Target, a hemerythrin-like domain-containing protein from Rhodococcus: MTTPTAHTTRPDTREMVVVHNCFRRQFAALPALVRRVPAGDTARAGEVVTFFEELATALHHHHSSEDDLLWPKLLDRAPTDAALVLRMEEQHERISELLSLARTQGAAFTADAVDGEPLAKTLTALSDALCEHLAEEERHILPMAEQFMTLAEWQEMGDRGRASIPKDRLLVFLGFILQGATPEERRMFLSEMPFAARMAWSILGRRAFRKDYRRIYRTEPAAF

Starting nanobody, numbered sequentially along the chain: QVQLVESGGGLVQAGGSLRLSCAASGSYYYAPIMGWYRQAPGKQRELVAAISSGGSTKYADSVKGRFTISRGNAKNTVYLQMNSLSVEDTAVYYCAAAFIEVPVDDIEESDYQYWGQGTQVTVSS

Here is the predicted structure of the unmutated complex.
């Protein structure tokens, strides 16, 4: 159990690592999901590509939140590290290019479900680029955020992230985030939520997550 | 970028034992399925063993009862204990990681996204 003290108000960036691990896990799984679509099964191709597009939209909003709310503050408050921040922006551009290519290839793949290999290869490159970007961000940017961001500013980024997810998908996304977390990380992440949201997760969210997970992965998620 | 590093290979006499280790490096937290494959000279790569994050295992018939796969999920490490080795076990052994969550019995070689460089195991008669 963690109790905040009155003389420490810096952001706890561990919650962002939990979200990052969700992205790593889901994007890493996509190439195999595409390759397992039976030739001609356009319904299954549609399911897999729709899941990719949902993840892509979530990742885009995650990066946009950093572009809008994090980079400008770091450039203003830590100008000697400007080159590092600009490199992060460049990595976001590269990932955006791969997302755009994957969306185009996904549209083609859903039309007839004949050849998913171009899409699978692009998703592999995207996963690799994302993992490299997230590792550098976690190593170098998150310590700067803890030093130079206020807790309120950090919370604004979290609120914007939640607001970017459709309301009927919030509990499902929470399930994907928590699935990859340790028990302590789950408690920490849930403790940042209002009581009503925690109750909704407890009662409804696990069922919603399990249903969607079965649709996407065709198996039961591990219990947590 | 995930990198898998194998260790523990070498020369061993028939009837002997060897333990292979594979450690994942990088920033990923774990892979749902990890496995060992091997390739003997002139032969196709074949499954040796696979293990899920929950501990369910799959073995090739040729190694069942002699080899044991295990994993330390906290370290993203997988091990292969090889007992009662014979000349037919001589091969390069590869560690592999898959990020798709399927039952371990349904895993296919094409599901593994990352592969190690391999470690040589040589069994002398």

Every structure and effect described here comes from a computed prediction of the complex, not from a measurement.

## D111Q and Q113L

What happens when the binder's CDR3 takes D111Q and Q113L? The pair is predicted to destabilize the complex greatly. Binder D111 forms a salt bridge with target R36, while binder Q113 only grazes the target. The variant cannot be placed reliably, so the lost charge pairing is just a plausible cause. The starting design remains the reference.

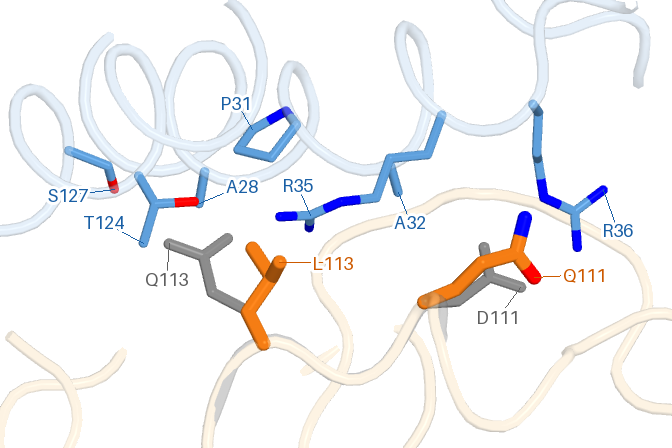
D111Q and Q113L are overlaid on the earlier pose, with old side chains gray, new ones orange and target residues, including P31 and R36, blue. Each close-up shows one of several predicted models, with close polar atoms joined by dashes; the discussion ignores those that don't recur across predictions.

## P32Y and P103L

How does the binder respond to P32Y in CDR1 with P103L in CDR3? Predicted affinity is far lower. Binder P32 has no stable contact and P103 only brushes target T219, yet the variant has no dependable binding position. Added bulk or altered loop shape may be responsible, and both prolines stay.

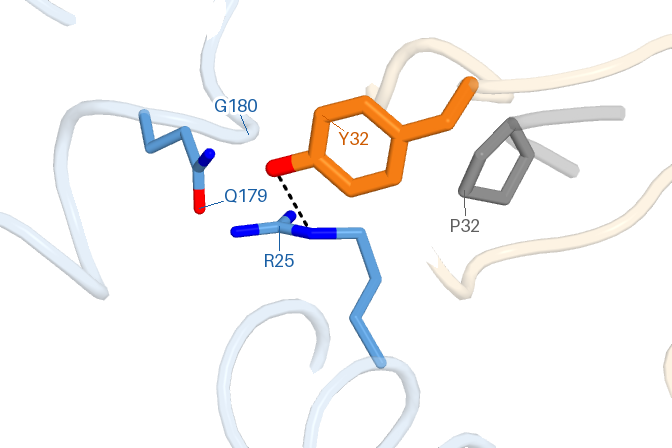
P32Y is shown with target R25, Q179 and G180.

## Y28F and A31S

What do Y28F and A31S, both in CDR1, do together? They are expected to help. Binder Y28 lightly touches target R24, whereas F28 has no lasting contact, and neither does alanine or serine at binder position 31. The contacts do not explain the gain. This variant becomes the reference.

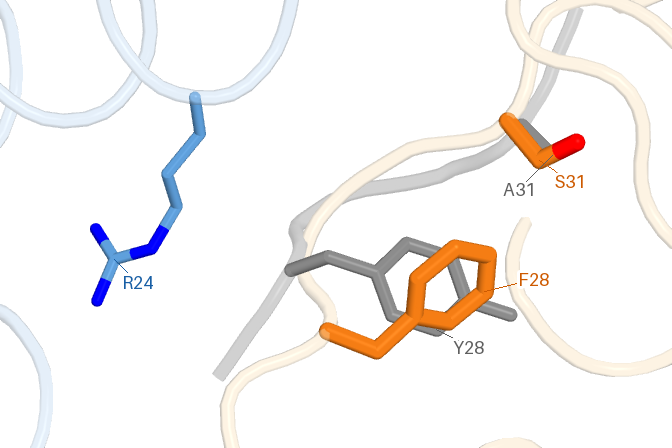
Y28F and A31S are shown with target R24.

## F99W

What follows from enlarging a CDR3 ring with F99W? The predicted effect is strongly negative. Binder F99 rests against target A28 on a helix, and with tryptophan no trustworthy arrangement of the complex emerges. The larger ring may not fit against that surface, and F99 stays.

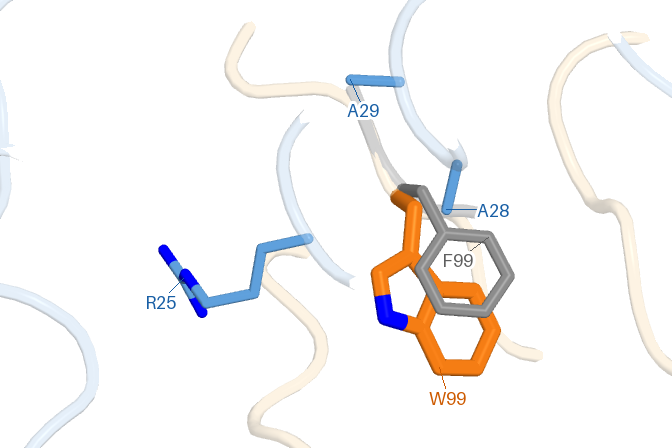
F99W is shown beside target R25, A28 and A29.

## F28Y and E108R

What if F28Y restores the CDR1 tyrosine while E108R reverses a charge in CDR3? This is expected to enhance affinity. Binder Y28 now lies against target R24 and C131. Binder R108 presses against target R36, which E108 hardly reached; arginines can stack despite their like charges, which may make this tolerable.

Elsewhere, binder I100 gains contact with target Y217, binder E101 forms a salt bridge with target R25, and binder D111 packs against target R36. Neither change can be credited alone, and both enter the reference.

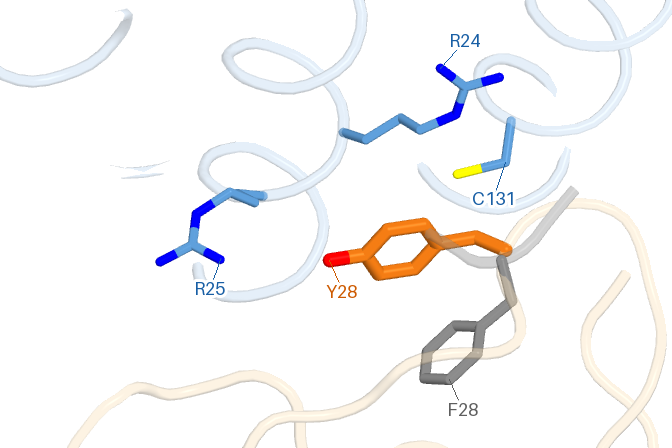
F28Y is shown with target R24, R25 and C131.

## I100V

Does trimming one carbon from CDR3 with I100V matter? It is expected to reduce affinity sharply. Binder I100 touches target A32, L33, R36 and Y217, but valine keeps only A32. Binder Y28 also loses its packing with target R24. Valine seems too short to fill this largely nonpolar patch, so I100 is kept.

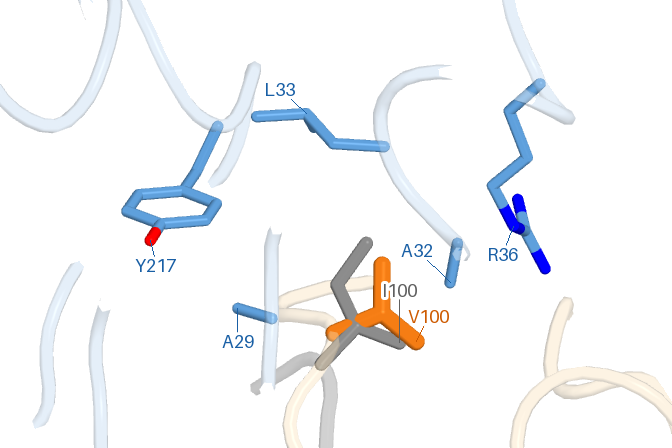
I100V is shown among target A32, L33, R36 and Y217.

## F99I

How does a branched side chain fare in CDR3 with F99I? Predicted affinity is much lower. Isoleucine keeps the contact with target A28 and adds A29, and binder S27 gains a hydrogen bond to target R24. However, binder E101 loses its salt bridge to target R25, binder P103 its contact with target T219, and binder Y114 its hydrogen bond to target D128. The phenyl ring, which stays, may help position the rest of the loop.

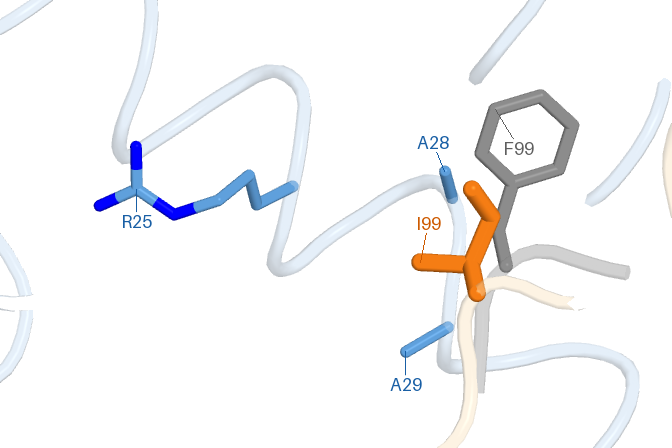
F99I is shown beside target R25, A28 and A29.

## F99R and Y114K

What comes of adding positive charge to CDR3 through F99R and Y114K? The changes are expected to hurt badly. They replace a ring that rests on target A28 and a tyrosine that hydrogen-bonds to target D128, and the variant's placement is uncertain. Repulsion from this arginine-rich site is one possible reason. Neither change is kept.

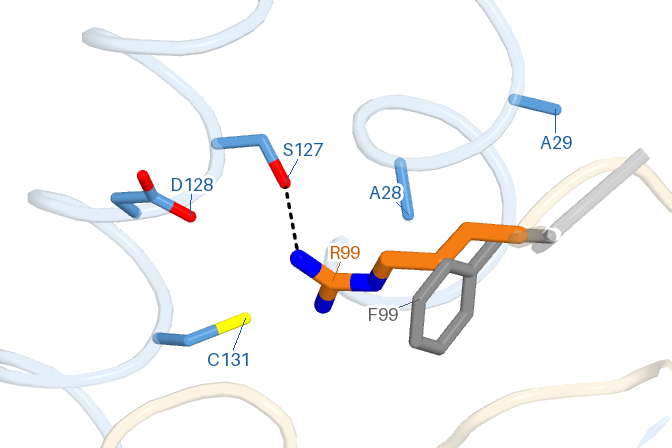
F99R is shown with target residues including A28, A29 and D128.

## D106N

What does removing a CDR3 charge with D106N do? Predicted affinity is essentially unchanged. Both aspartate and asparagine make a backbone hydrogen bond with target R36, which suggests that the side chain's charge matters little here. The reference keeps D106.

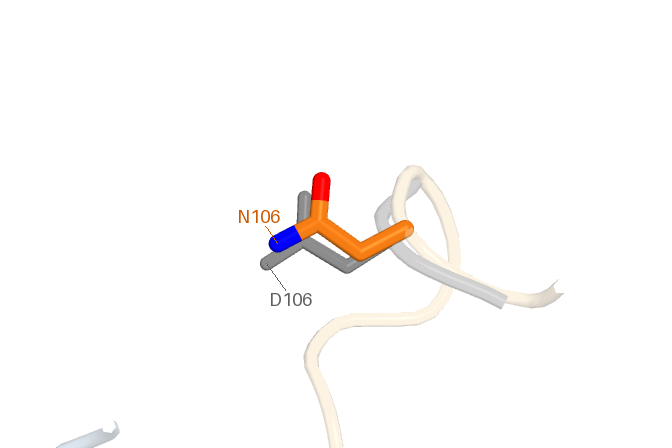
D106N is shown with no target residue near enough to draw.

## Q113A and Y114L

What happens with Q113A and Y114L at the end of CDR3? Together they are predicted to stabilize the complex. Binder position 113 trades contact with target P31 for A28, while L114 gives up the tyrosine's hydrogen bond to target D128.

The binder shifts, bringing its F99 against target A29 and its E101 against target T219. It loses the salt bridge from E101 to target R25, along with the packing of P103 on target T219 and of D111 on target R36. Smaller side chains may let the loop settle differently against the helix. Both changes are carried forward.

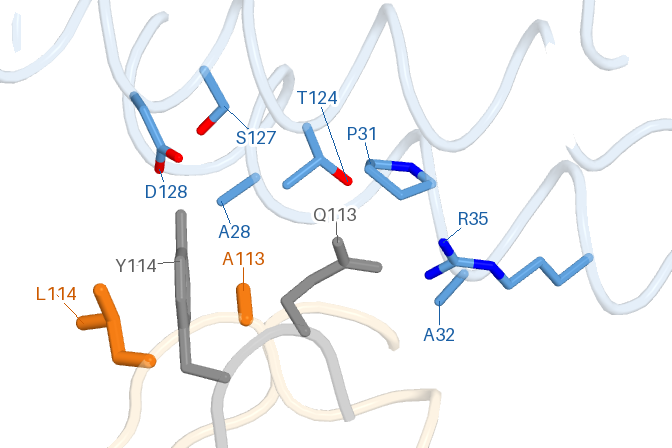
Q113A and Y114L are shown with target residues including A28, P31 and D128.

## P32A

How does P32A in CDR1 affect the design? The predicted effect is positive. Neither proline nor alanine holds a contact with the target, so the benefit is probably indirect, perhaps through a freer backbone.

Binder S27 gains a hydrogen bond to target E185, and binder Y30 leaves target R25 for A181 and T182. Binder E101 and V102 lose their respective contacts with target T219 and R36. The variant becomes the reference.

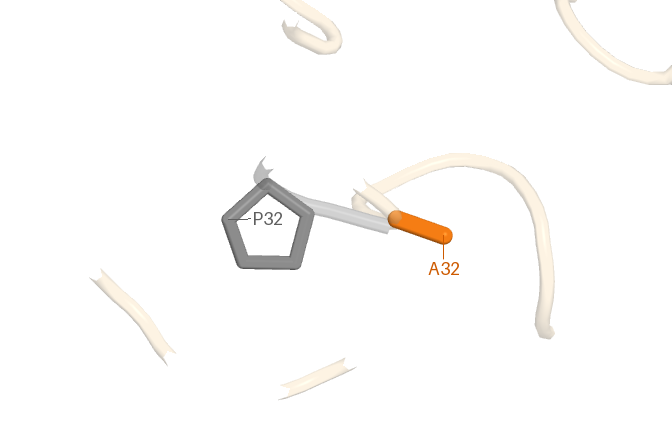
P32A is shown with no target residue within drawing distance.

## F99Y and I100W

What results from enlarging neighbouring CDR3 residues with F99Y and I100W? The pair is predicted to destabilize the complex severely. Binder Y99 keeps target R25 and A28 but loses A29. Binder W100 keeps the isoleucine's partners, adds target R36 and hydrogen-bonds to the backbone of target Y217.

The binder also moves: its Y28 trades target N21 for T182, its E101 gains a backbone hydrogen bond with target T219, and its S27 loses hydrogen bonds to target N21 and E185. Extra bulk in CDR3 may pull CDR1 out of place. The reference stands.

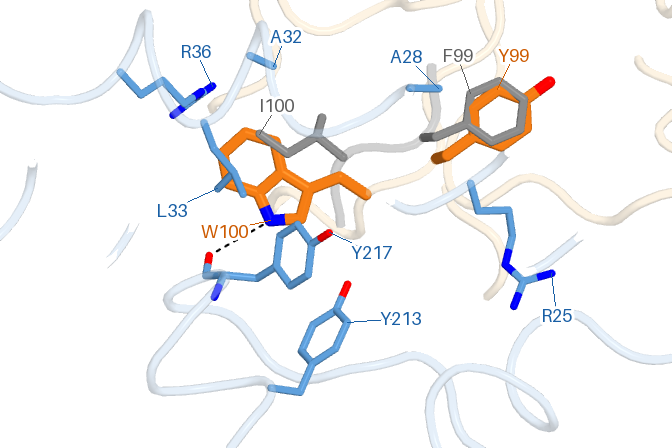
F99Y and I100W are shown with target residues including A28, L33, R36 and Y217.

## Y30Q and I100N

What do the amides of Y30Q in CDR1 and I100N in CDR3 bring? Predicted affinity falls steeply. Binder Y30 covers target A181, T182 and P183, but glutamine reaches only T182. Binder N100 keeps target Y217 and loses A32 and L33.

Binder E101 gains a hydrogen bond to target Q179 but stops packing against target Y217, and binder S31 loses target G180. The polar amides probably cover these patches poorly, and neither is adopted.

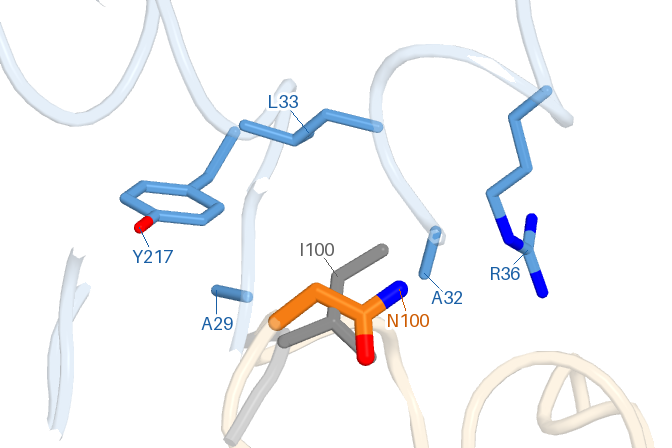
I100N is shown among target A32, L33, R36 and Y217.

## Y30V and R108W

How does Y30V in CDR1 fare alongside R108W in CDR3? The combination is expected to reduce affinity greatly. Binder V30 merely skims target T182, where tyrosine spans A181 to P183, and binder S31 loses target G180. Binder W108 still lies against target R36, without the like-charge pairing. Lost CDR1 packing seems the likelier cause, though the changes are not tested separately. Both are dropped.

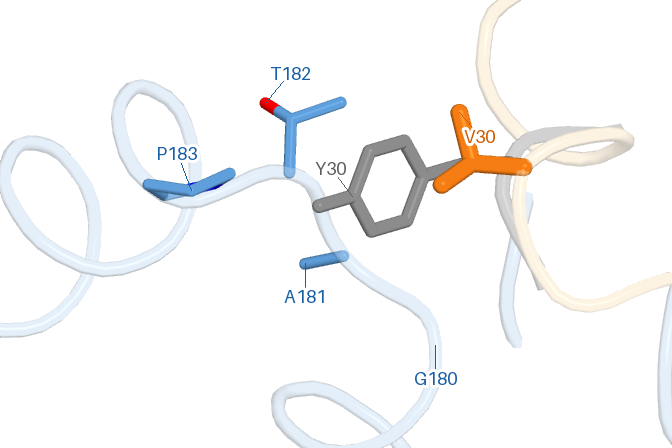
Y30V is shown beside target G180, A181, T182 and P183.

## What the predictions favor

The best design carries A31S, P32A, E108R, Q113A and Y114L. Its interface is modelled with confidence, and its predicted affinity is far higher than that of the starting nanobody.

Final sequence: QVQLVESGGGLVQAGGSLRLSCAASGSYYYSAIMGWYRQAPGKQRELVAAISSGGSTKYADSVKGRFTISRGNAKNTVYLQMNSLSVEDTAVYYCAAAFIEVPVDDIRESDYALWGQGTQVTVSS

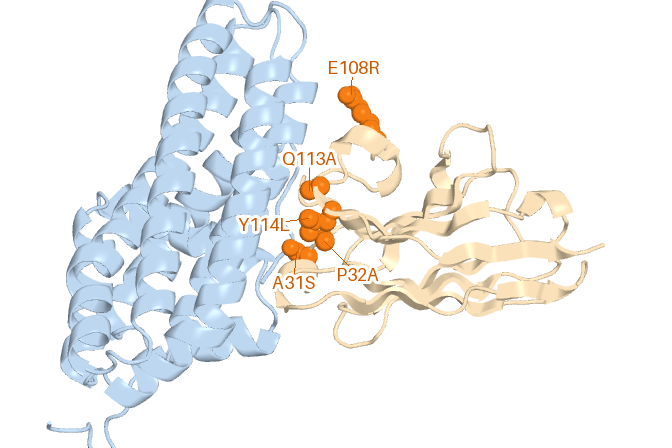
The whole final complex is shown with the target pale blue, the binder pale orange and side chains that differ from the start as orange spheres.

The predictions favor closely fitted hydrophobic side chains in CDR3: binder F99 against target R25, A28 and A29, and binder I100 against target A32, L33 and Y217. Around them, binder E101 hydrogen-bonds to target Y213. Target R36 is met by a salt bridge from binder D111, packing from binder R108 and a backbone hydrogen bond at binder position 106, where aspartate and asparagine serve about equally.

In CDR1, they favor a small hydrogen-bonding S27 for target N21 and E185, an aromatic Y28 for target N21, R24 and R25, and a broad Y30 ring over target A181 to P183. Small residues at binder positions 31, 32 and 113 suit this arrangement, although only P32A is tested alone.

The predictions argue against replacing binder F99 or shortening I100. With less certainty, because the evidence comes from paired changes, they also disfavor a bulky or polar residue at binder position 100, a large one at 32, and loss of the Y30 ring or the D111 charge.